The starting design is a 78-residue helical minibinder that lies against a GIY-YIG domain-containing protein from Eubacteriales, touching it through its first three helices and the adjoining loops. Every structure and every effect on binding here comes from a model's assessment of a predicted interface, not from measurement.

Target sequence: MCYTYIIRCKNNTLYTGYTTDIIRRMEEHKKGINSKYTRAKGFDKLEVFFESDSKSQAMKLEYYIKKLSKSKKIWIINNPEFFIDEVKDKFQISIGKINKS

Starting binder sequence: MKKLKKEYLNFLKELFPGDKEEIEHIEEVFKDPEGQEFKDLFIAYVLMLGITDEDEGLDDDIKEKYKKLKKIAEKLLQ

Predicted starting complex, target first:
Amino acid sequence: MCYTYIIRCKNNTLYTGYTTDIIRRMEEHKKGINSKYTRAKGFDKLEVFFESDSKSQAMKLEYYIKKLSKSKKIWIINNPEFFIDEVKDKFQISIGKINKS
Amino acid sequence: MKKLKKEYLNFLKELFPGDKEEIEHIEEVFKDPEGQEFKDLFIAYVLMLGITDEDEGLDDDIKEKYKKLKKIAEKLLQ
Repeated sequence: MCYTYIIRCKNNTLYTGYTTDIIRRMEEHKKGINSKYTRAKGFDKLEVFFESDSKSQAMKLEYYIKKLSKSKKIWIINNPEFFIDEVKDKFQISIGKINKS
Repeated sequence: MKKLKKEYLNFLKELFPGDKEEIEHIEEVFKDPEGQEFKDLFIAYVLMLGITDEDEGLDDDIKEKYKKLKKIAEKLLQ
């Protein structure tokens, strides 16, 4: 599975990224490892992430979200099901869940 | 634009060491640095980062490179 995610930094900036391992990448952001940006801005939380079985789709979705305004990104965070429906002609994605085991 | 693309990608690799695969994908997909898709991504990504002198956890070198890229992105937006 490939993932497109939005994280919130402590200054309320929103960062959009891509990963194949959402748990590892969030731990890296939290610890300030392998992202000088997140280390400097401060990681607050993972707001939302989407699953795709296509690396190309997940990266294209990342590029698509990166180009959006901050207010649209906030809307996606609050309305992920509506967002999936809005882009269903371009992307075949689902809302990601972190399962605790 | 070829030189700009290289500088942009090298800047991202320095800033996000954990995103090497994503950055290599940008390099492969946007081979035409004069194409509108590359320009749109470059503009959006640079402006999204919002790096300022107040980001004391970033090296001065990174901040200086960002300022140059931001000016270019702002000119391309106009």

Binder residues L15 to G18, where helix 1 ends, run along target N34, K36 and Y37, and binder L49 and I51 also gather around that tyrosine. Helix 2 faces target K55, M59 and Y63, while helix 3 crosses target K66 and K67. The site is rich in positive charge, and binder D19, E21 and D55 form salt bridges with target R25, K55 and K41, respectively. Each step makes one substitution in the reference, meaning the best design so far.

Step 1 is L to I at position 49, in helix 3, and predicted binding is reduced. The leucine rests against target Y37 and hydrogen bonds to it through the backbone. With isoleucine the binder cannot be placed reliably, so it is only an inference that branching next to the backbone fits poorly here.

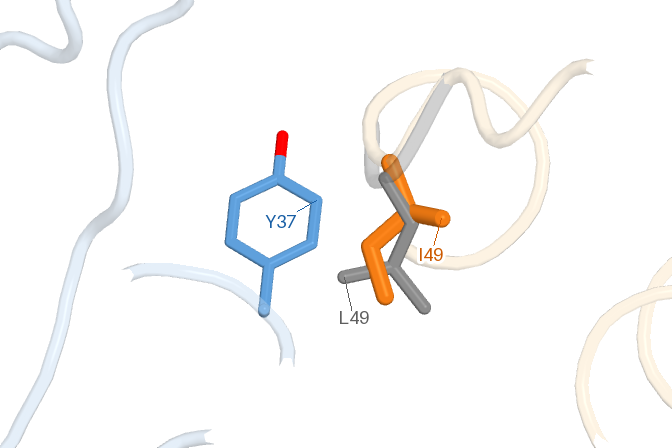
L to I at position 49 beside target Y37, with the old side chain in gray, the new one in orange and the target in blue. In every panel, a dashed line is a polar contact in that particular model; the discussion ignores those that don't recur across predictions.

Step 2, Y to V at position 45 in helix 3, comes out behind in the prediction. The tyrosine lies against target K66, which a short valine may struggle to reach, though the variant's pose is too uncertain to confirm that.

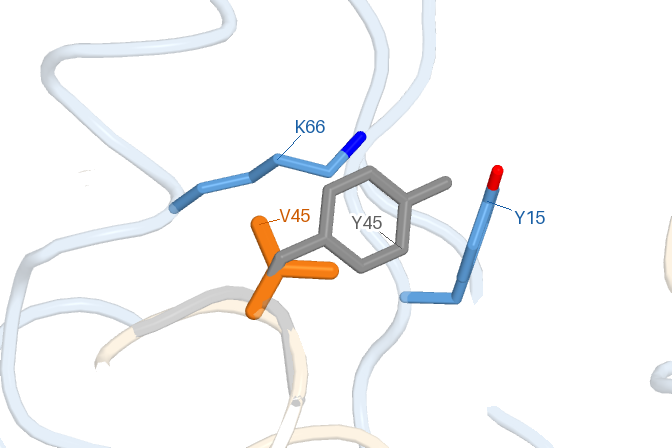
Y to V at position 45, with the variant laid onto the earlier pose, near target Y15 and K66.

Step 3 is M to D at position 48, also in helix 3, and computed binding goes up sharply. The methionine makes nonpolar contact with target Y15 and K66. The aspartate stays against K66, forms salt bridges with target K66 and K73, and accepts a hydrogen bond from the backbone of target T16. Two lysines and a backbone amide make a natural home for a carboxylate, which probably explains the gain. Elsewhere, binder L15 adds a backbone hydrogen bond with target Y37, and binder F16 leaves target Y15. This design becomes the reference.

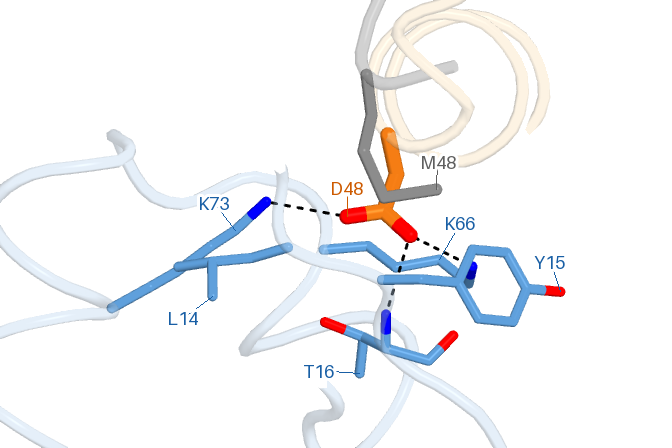
M to D at position 48 among target L14, Y15, T16, K66 and K73.

In step 4, L to M at position 41 in helix 3 leaves predicted binding essentially unchanged. Either side chain leans on target Y63, apparently supplying much the same hydrophobic surface. The reference keeps its leucine.

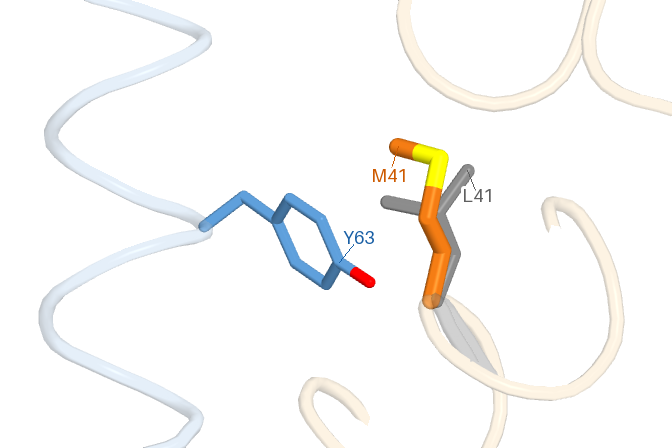
L to M at position 41 next to target Y63.

Step 5, G to S at position 18 in the loop after helix 1, comes out about level in the prediction. Both residues hydrogen bond to target N34 through the backbone. The serine and binder D19 gain contact with N34 as binder P17 loses it, which looks like an even exchange. Glycine stays.

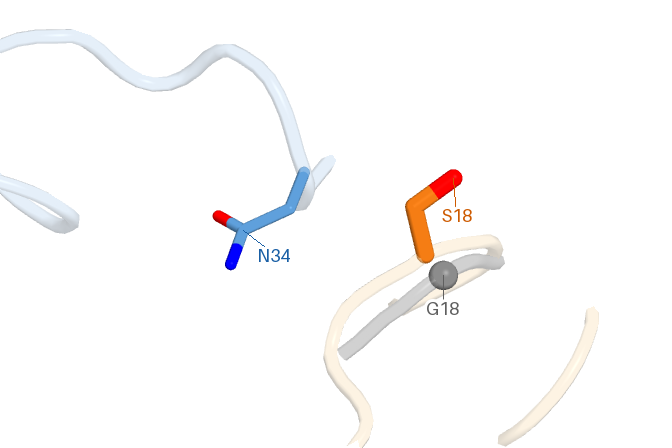
G to S at position 18 beside target N34.

Step 6 is H to Y at position 25, in helix 2, and gives a predicted loss. In the reference, the histidine nestles among target Y18, M59 and E62 and hydrogen bonds to E62. Tyrosine retains only M59, suggesting that the longer ring cannot take up the same position.

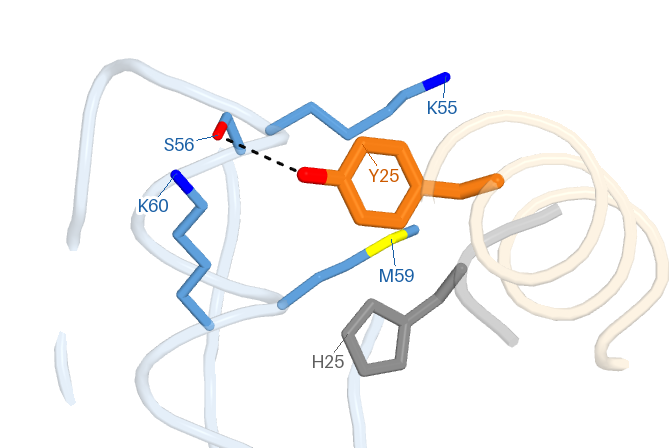
H to Y at position 25, with the old binder laid onto the new pose, near target K55, S56, M59 and K60.

With G to E at position 50, in the loop after helix 3, computed binding goes down in step 7. The backbone hydrogen bond to target K41 survives, and the glutamate reaches target T13. However, binder L15 and G18 lose hydrogen bonds to target Y37 and N34, and binder E21 trades its salt bridge with target R25 for a hydrogen bond to target T20. A side chain here may shift how the binder sits.

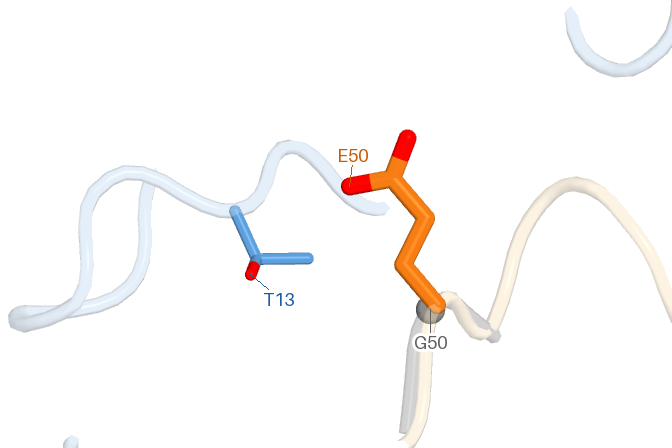
G to E at position 50 beside target T13.

Step 8 is I to H at position 26, in helix 2, and predicted binding is improved. The isoleucine has no consistent target contact in the reference, and the histidine only grazes target Y15, while binder P17 loses contact with target N34. These contacts do not explain the gain. H26 is carried forward with D48 in the new reference.

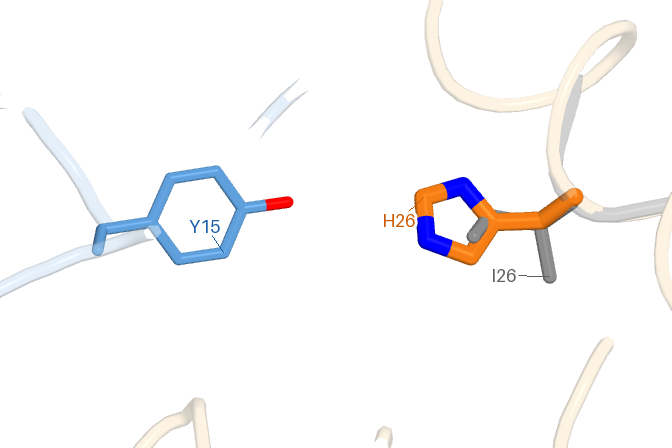
I to H at position 26 near target Y15.

Step 9 repeats L to M at position 41 on this background, and predicted affinity is about the same. Methionine again simply takes over the contact with target Y63, and is not kept.

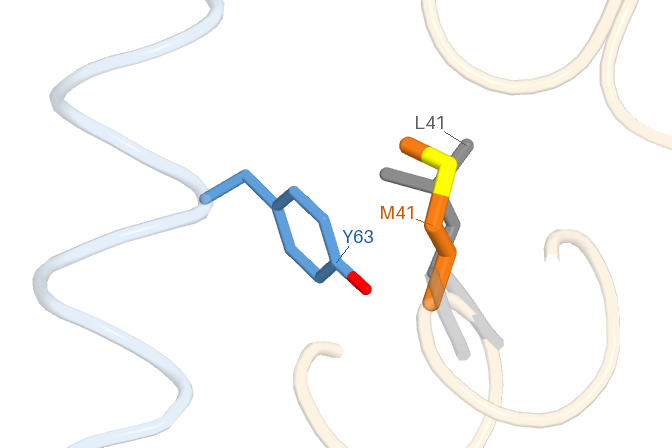
L to M at position 41, shown with target Y63.

Step 10, L to K at position 77 in helix 4, brings no clear predicted change. Neither residue keeps in contact with the target, so the new charge presumably has little to act on. The reference stands.

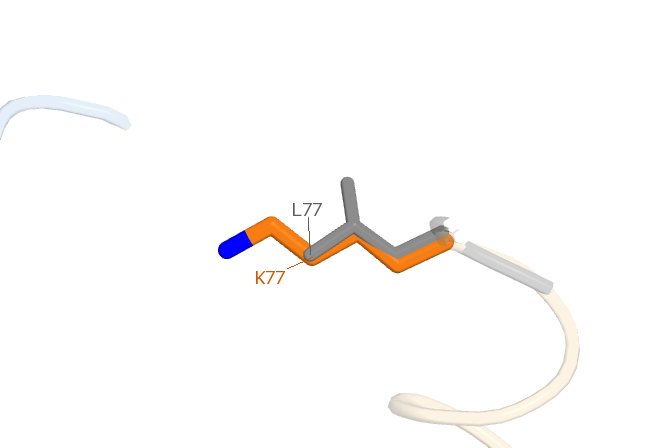
L to K at position 77, with no target residue close enough to draw.

In step 11, E to Q at position 14 in helix 1, computed binding holds steady. Acid and amide alike only brush target K36, so this charge seems to contribute little. E14 remains.

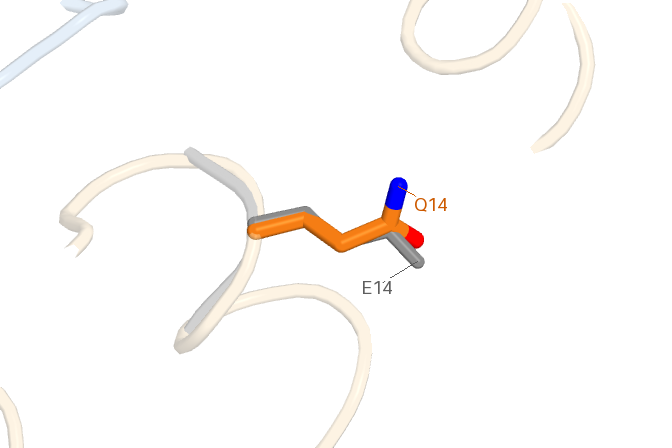
E to Q at position 14, with no target residue near enough to show.

Step 12 is H to L at position 25, and predicted affinity is lower. Leucine preserves the contacts with target Y18 and M59 but loses target E62 altogether, hydrogen bond included. Covering the hydrophobic part of this patch appears not to be enough.

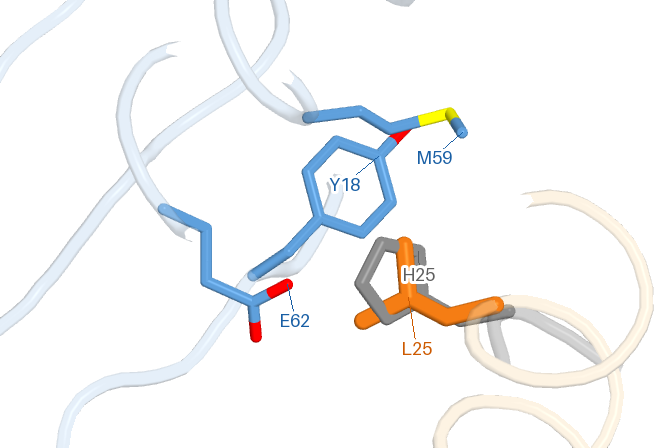
H to L at position 25 among target Y18, M59 and E62.

Step 13, D to F at position 48, comes out far behind in the prediction. The salt bridges to target K66 and K73 and the hydrogen bond to target T16 all go, and the ring only skims target L14, Y15, Y37 and K73. Binder A44, Y45 and D55 lose contacts too. Nonpolar bulk seems a poor replacement for a well-matched charge.

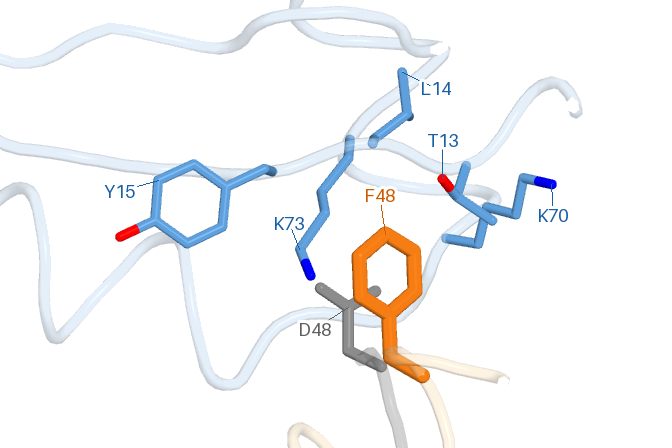
D to F at position 48, with the old binder laid onto the new pose, near target T13, L14, Y15, K70 and K73.

Step 14 is D to W at position 48, and predicted binding is greatly reduced. No dependable pose emerges from which to read new contacts. Tryptophan cannot reproduce the aspartate's salt bridges, and it may also be too large for the space.

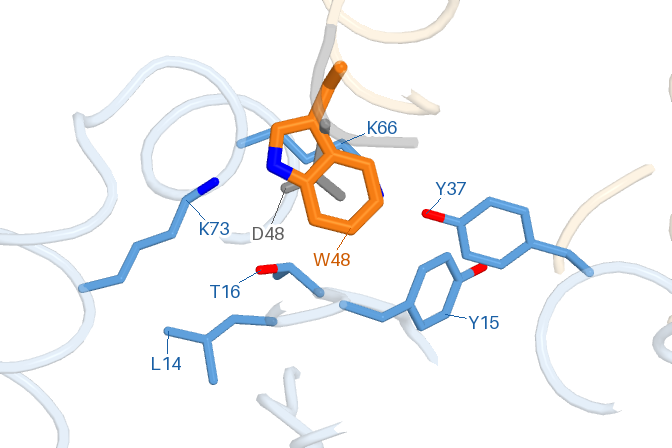
D to W at position 48 with target L14, Y15, T16, Y37, K66 and K73.

In step 15, A to Y at position 44 in helix 3 produces a large predicted loss. The alanine tucks in among target Y63, K66 and K67, whereas tyrosine touches only K67. Farther off, binder E21 loses its salt bridge with target R25, and binder E22 comes close to the like charge of target E62. The ring probably keeps helix 3 from seating closely, with effects across the interface.

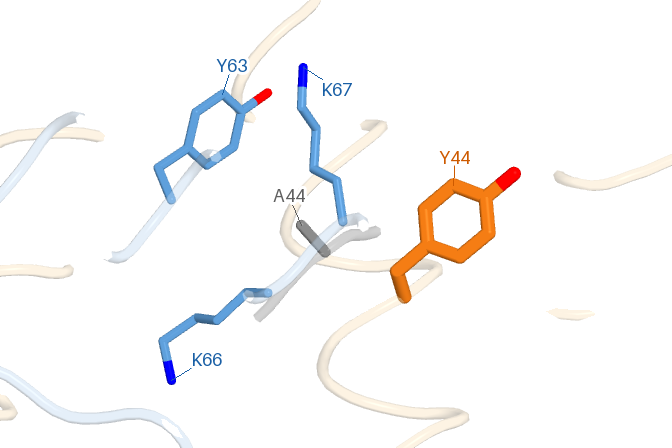
A to Y at position 44 against target Y63, K66 and K67.

Step 16 is L to V at position 49, and computed binding drops steeply. In this reference the leucine spans target Y15 and Y37. Valine keeps the Y37 contact and backbone hydrogen bond but no longer reaches Y15. Taken with the isoleucine result, this suggests a need for leucine's shape, with its branch farther from the backbone.

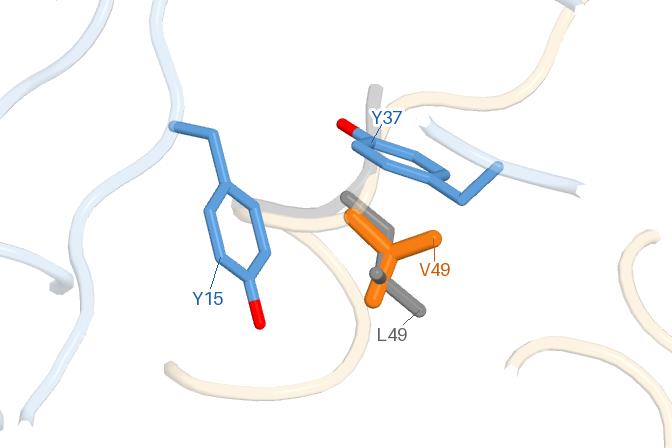
L to V at position 49 with target Y15 and Y37.

Step 17, H to M at position 25, reduces predicted binding. Methionine touches target Y18, M59 and E62, just as histidine does, but lacks the hydrogen bond to E62. Tyrosine and leucine lose that bond too, making it the likeliest reason histidine is preferred.

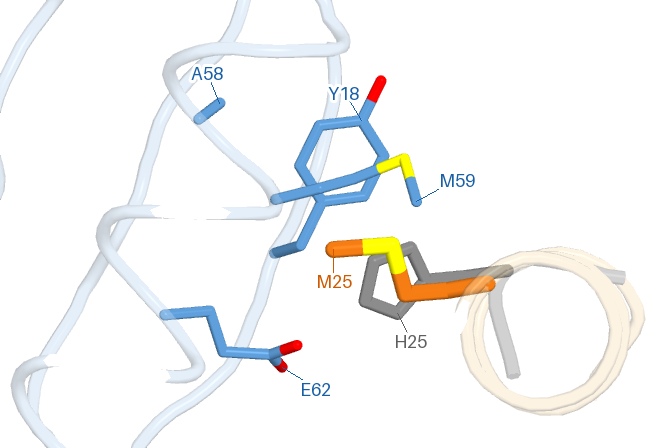
H to M at position 25 among target Y18, A58, M59 and E62.

Step 18 is F to I at position 16, in the loop after helix 1, and predicted affinity is much lower. Phenylalanine lies against target S35 and Y37, while isoleucine holds only S35, and neighboring binder P17 comes away from target K36. The aromatic ring probably provides the reach to Y37 and helps position the loop.

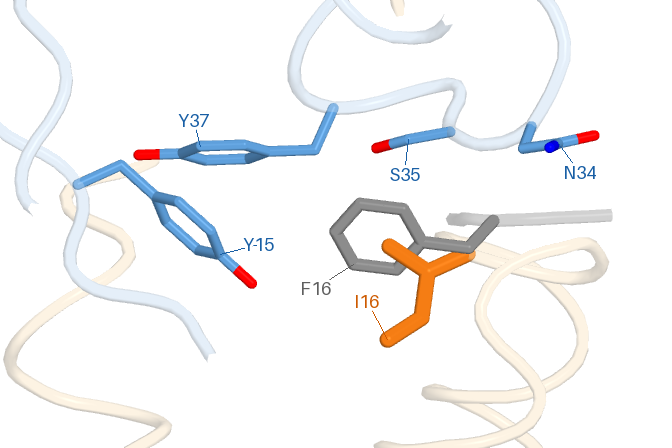
F to I at position 16 near target Y15, N34, S35 and Y37.

The best design overall is the one from step 8, carrying M to D at position 48 and I to H at position 26. It comes out far ahead of the start in the prediction, and its interface is modelled with confidence.

Final binder sequence: MKKLKKEYLNFLKELFPGDKEEIEHHEEVFKDPEGQEFKDLFIAYVLDLGITDEDEGLDDDIKEKYKKLKKIAEKLLQ

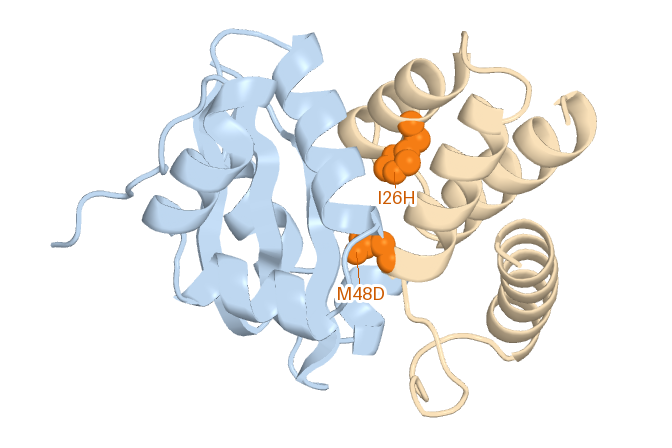
The whole final complex, with the target in pale blue, the binder in pale orange and the side chains that differ from the start as orange spheres.

Against this target, the predictions favor acidic groups placed to meet its basic surface, alongside closely fitted hydrophobic contacts. The clearest preference is for aspartate at binder position 48, where it engages target K66, K73 and the T16 backbone. Around target Y37, they favor the binder's aromatic F16 and the shape of L49. Binder position 44 does better small, and position 25 does best with a histidine that both packs and hydrogen bonds to target E62. Binder Y45 and G50 each outperform the one alternative tried, as does H26, for reasons the contacts leave open. Binder D19, E21, E22, E28, D55 and D59 add modelled salt bridges, though no substitution tests them.

The changes to avoid, on these predictions, are nonpolar or aromatic residues at binder position 48, bulk at 44, glutamate at 50, loss of the hydrogen bond at 25, and beta-branched replacements at 16, 45 and 49. Positions 14, 18, 41 and 77 accept the substitutions tried with little computed effect.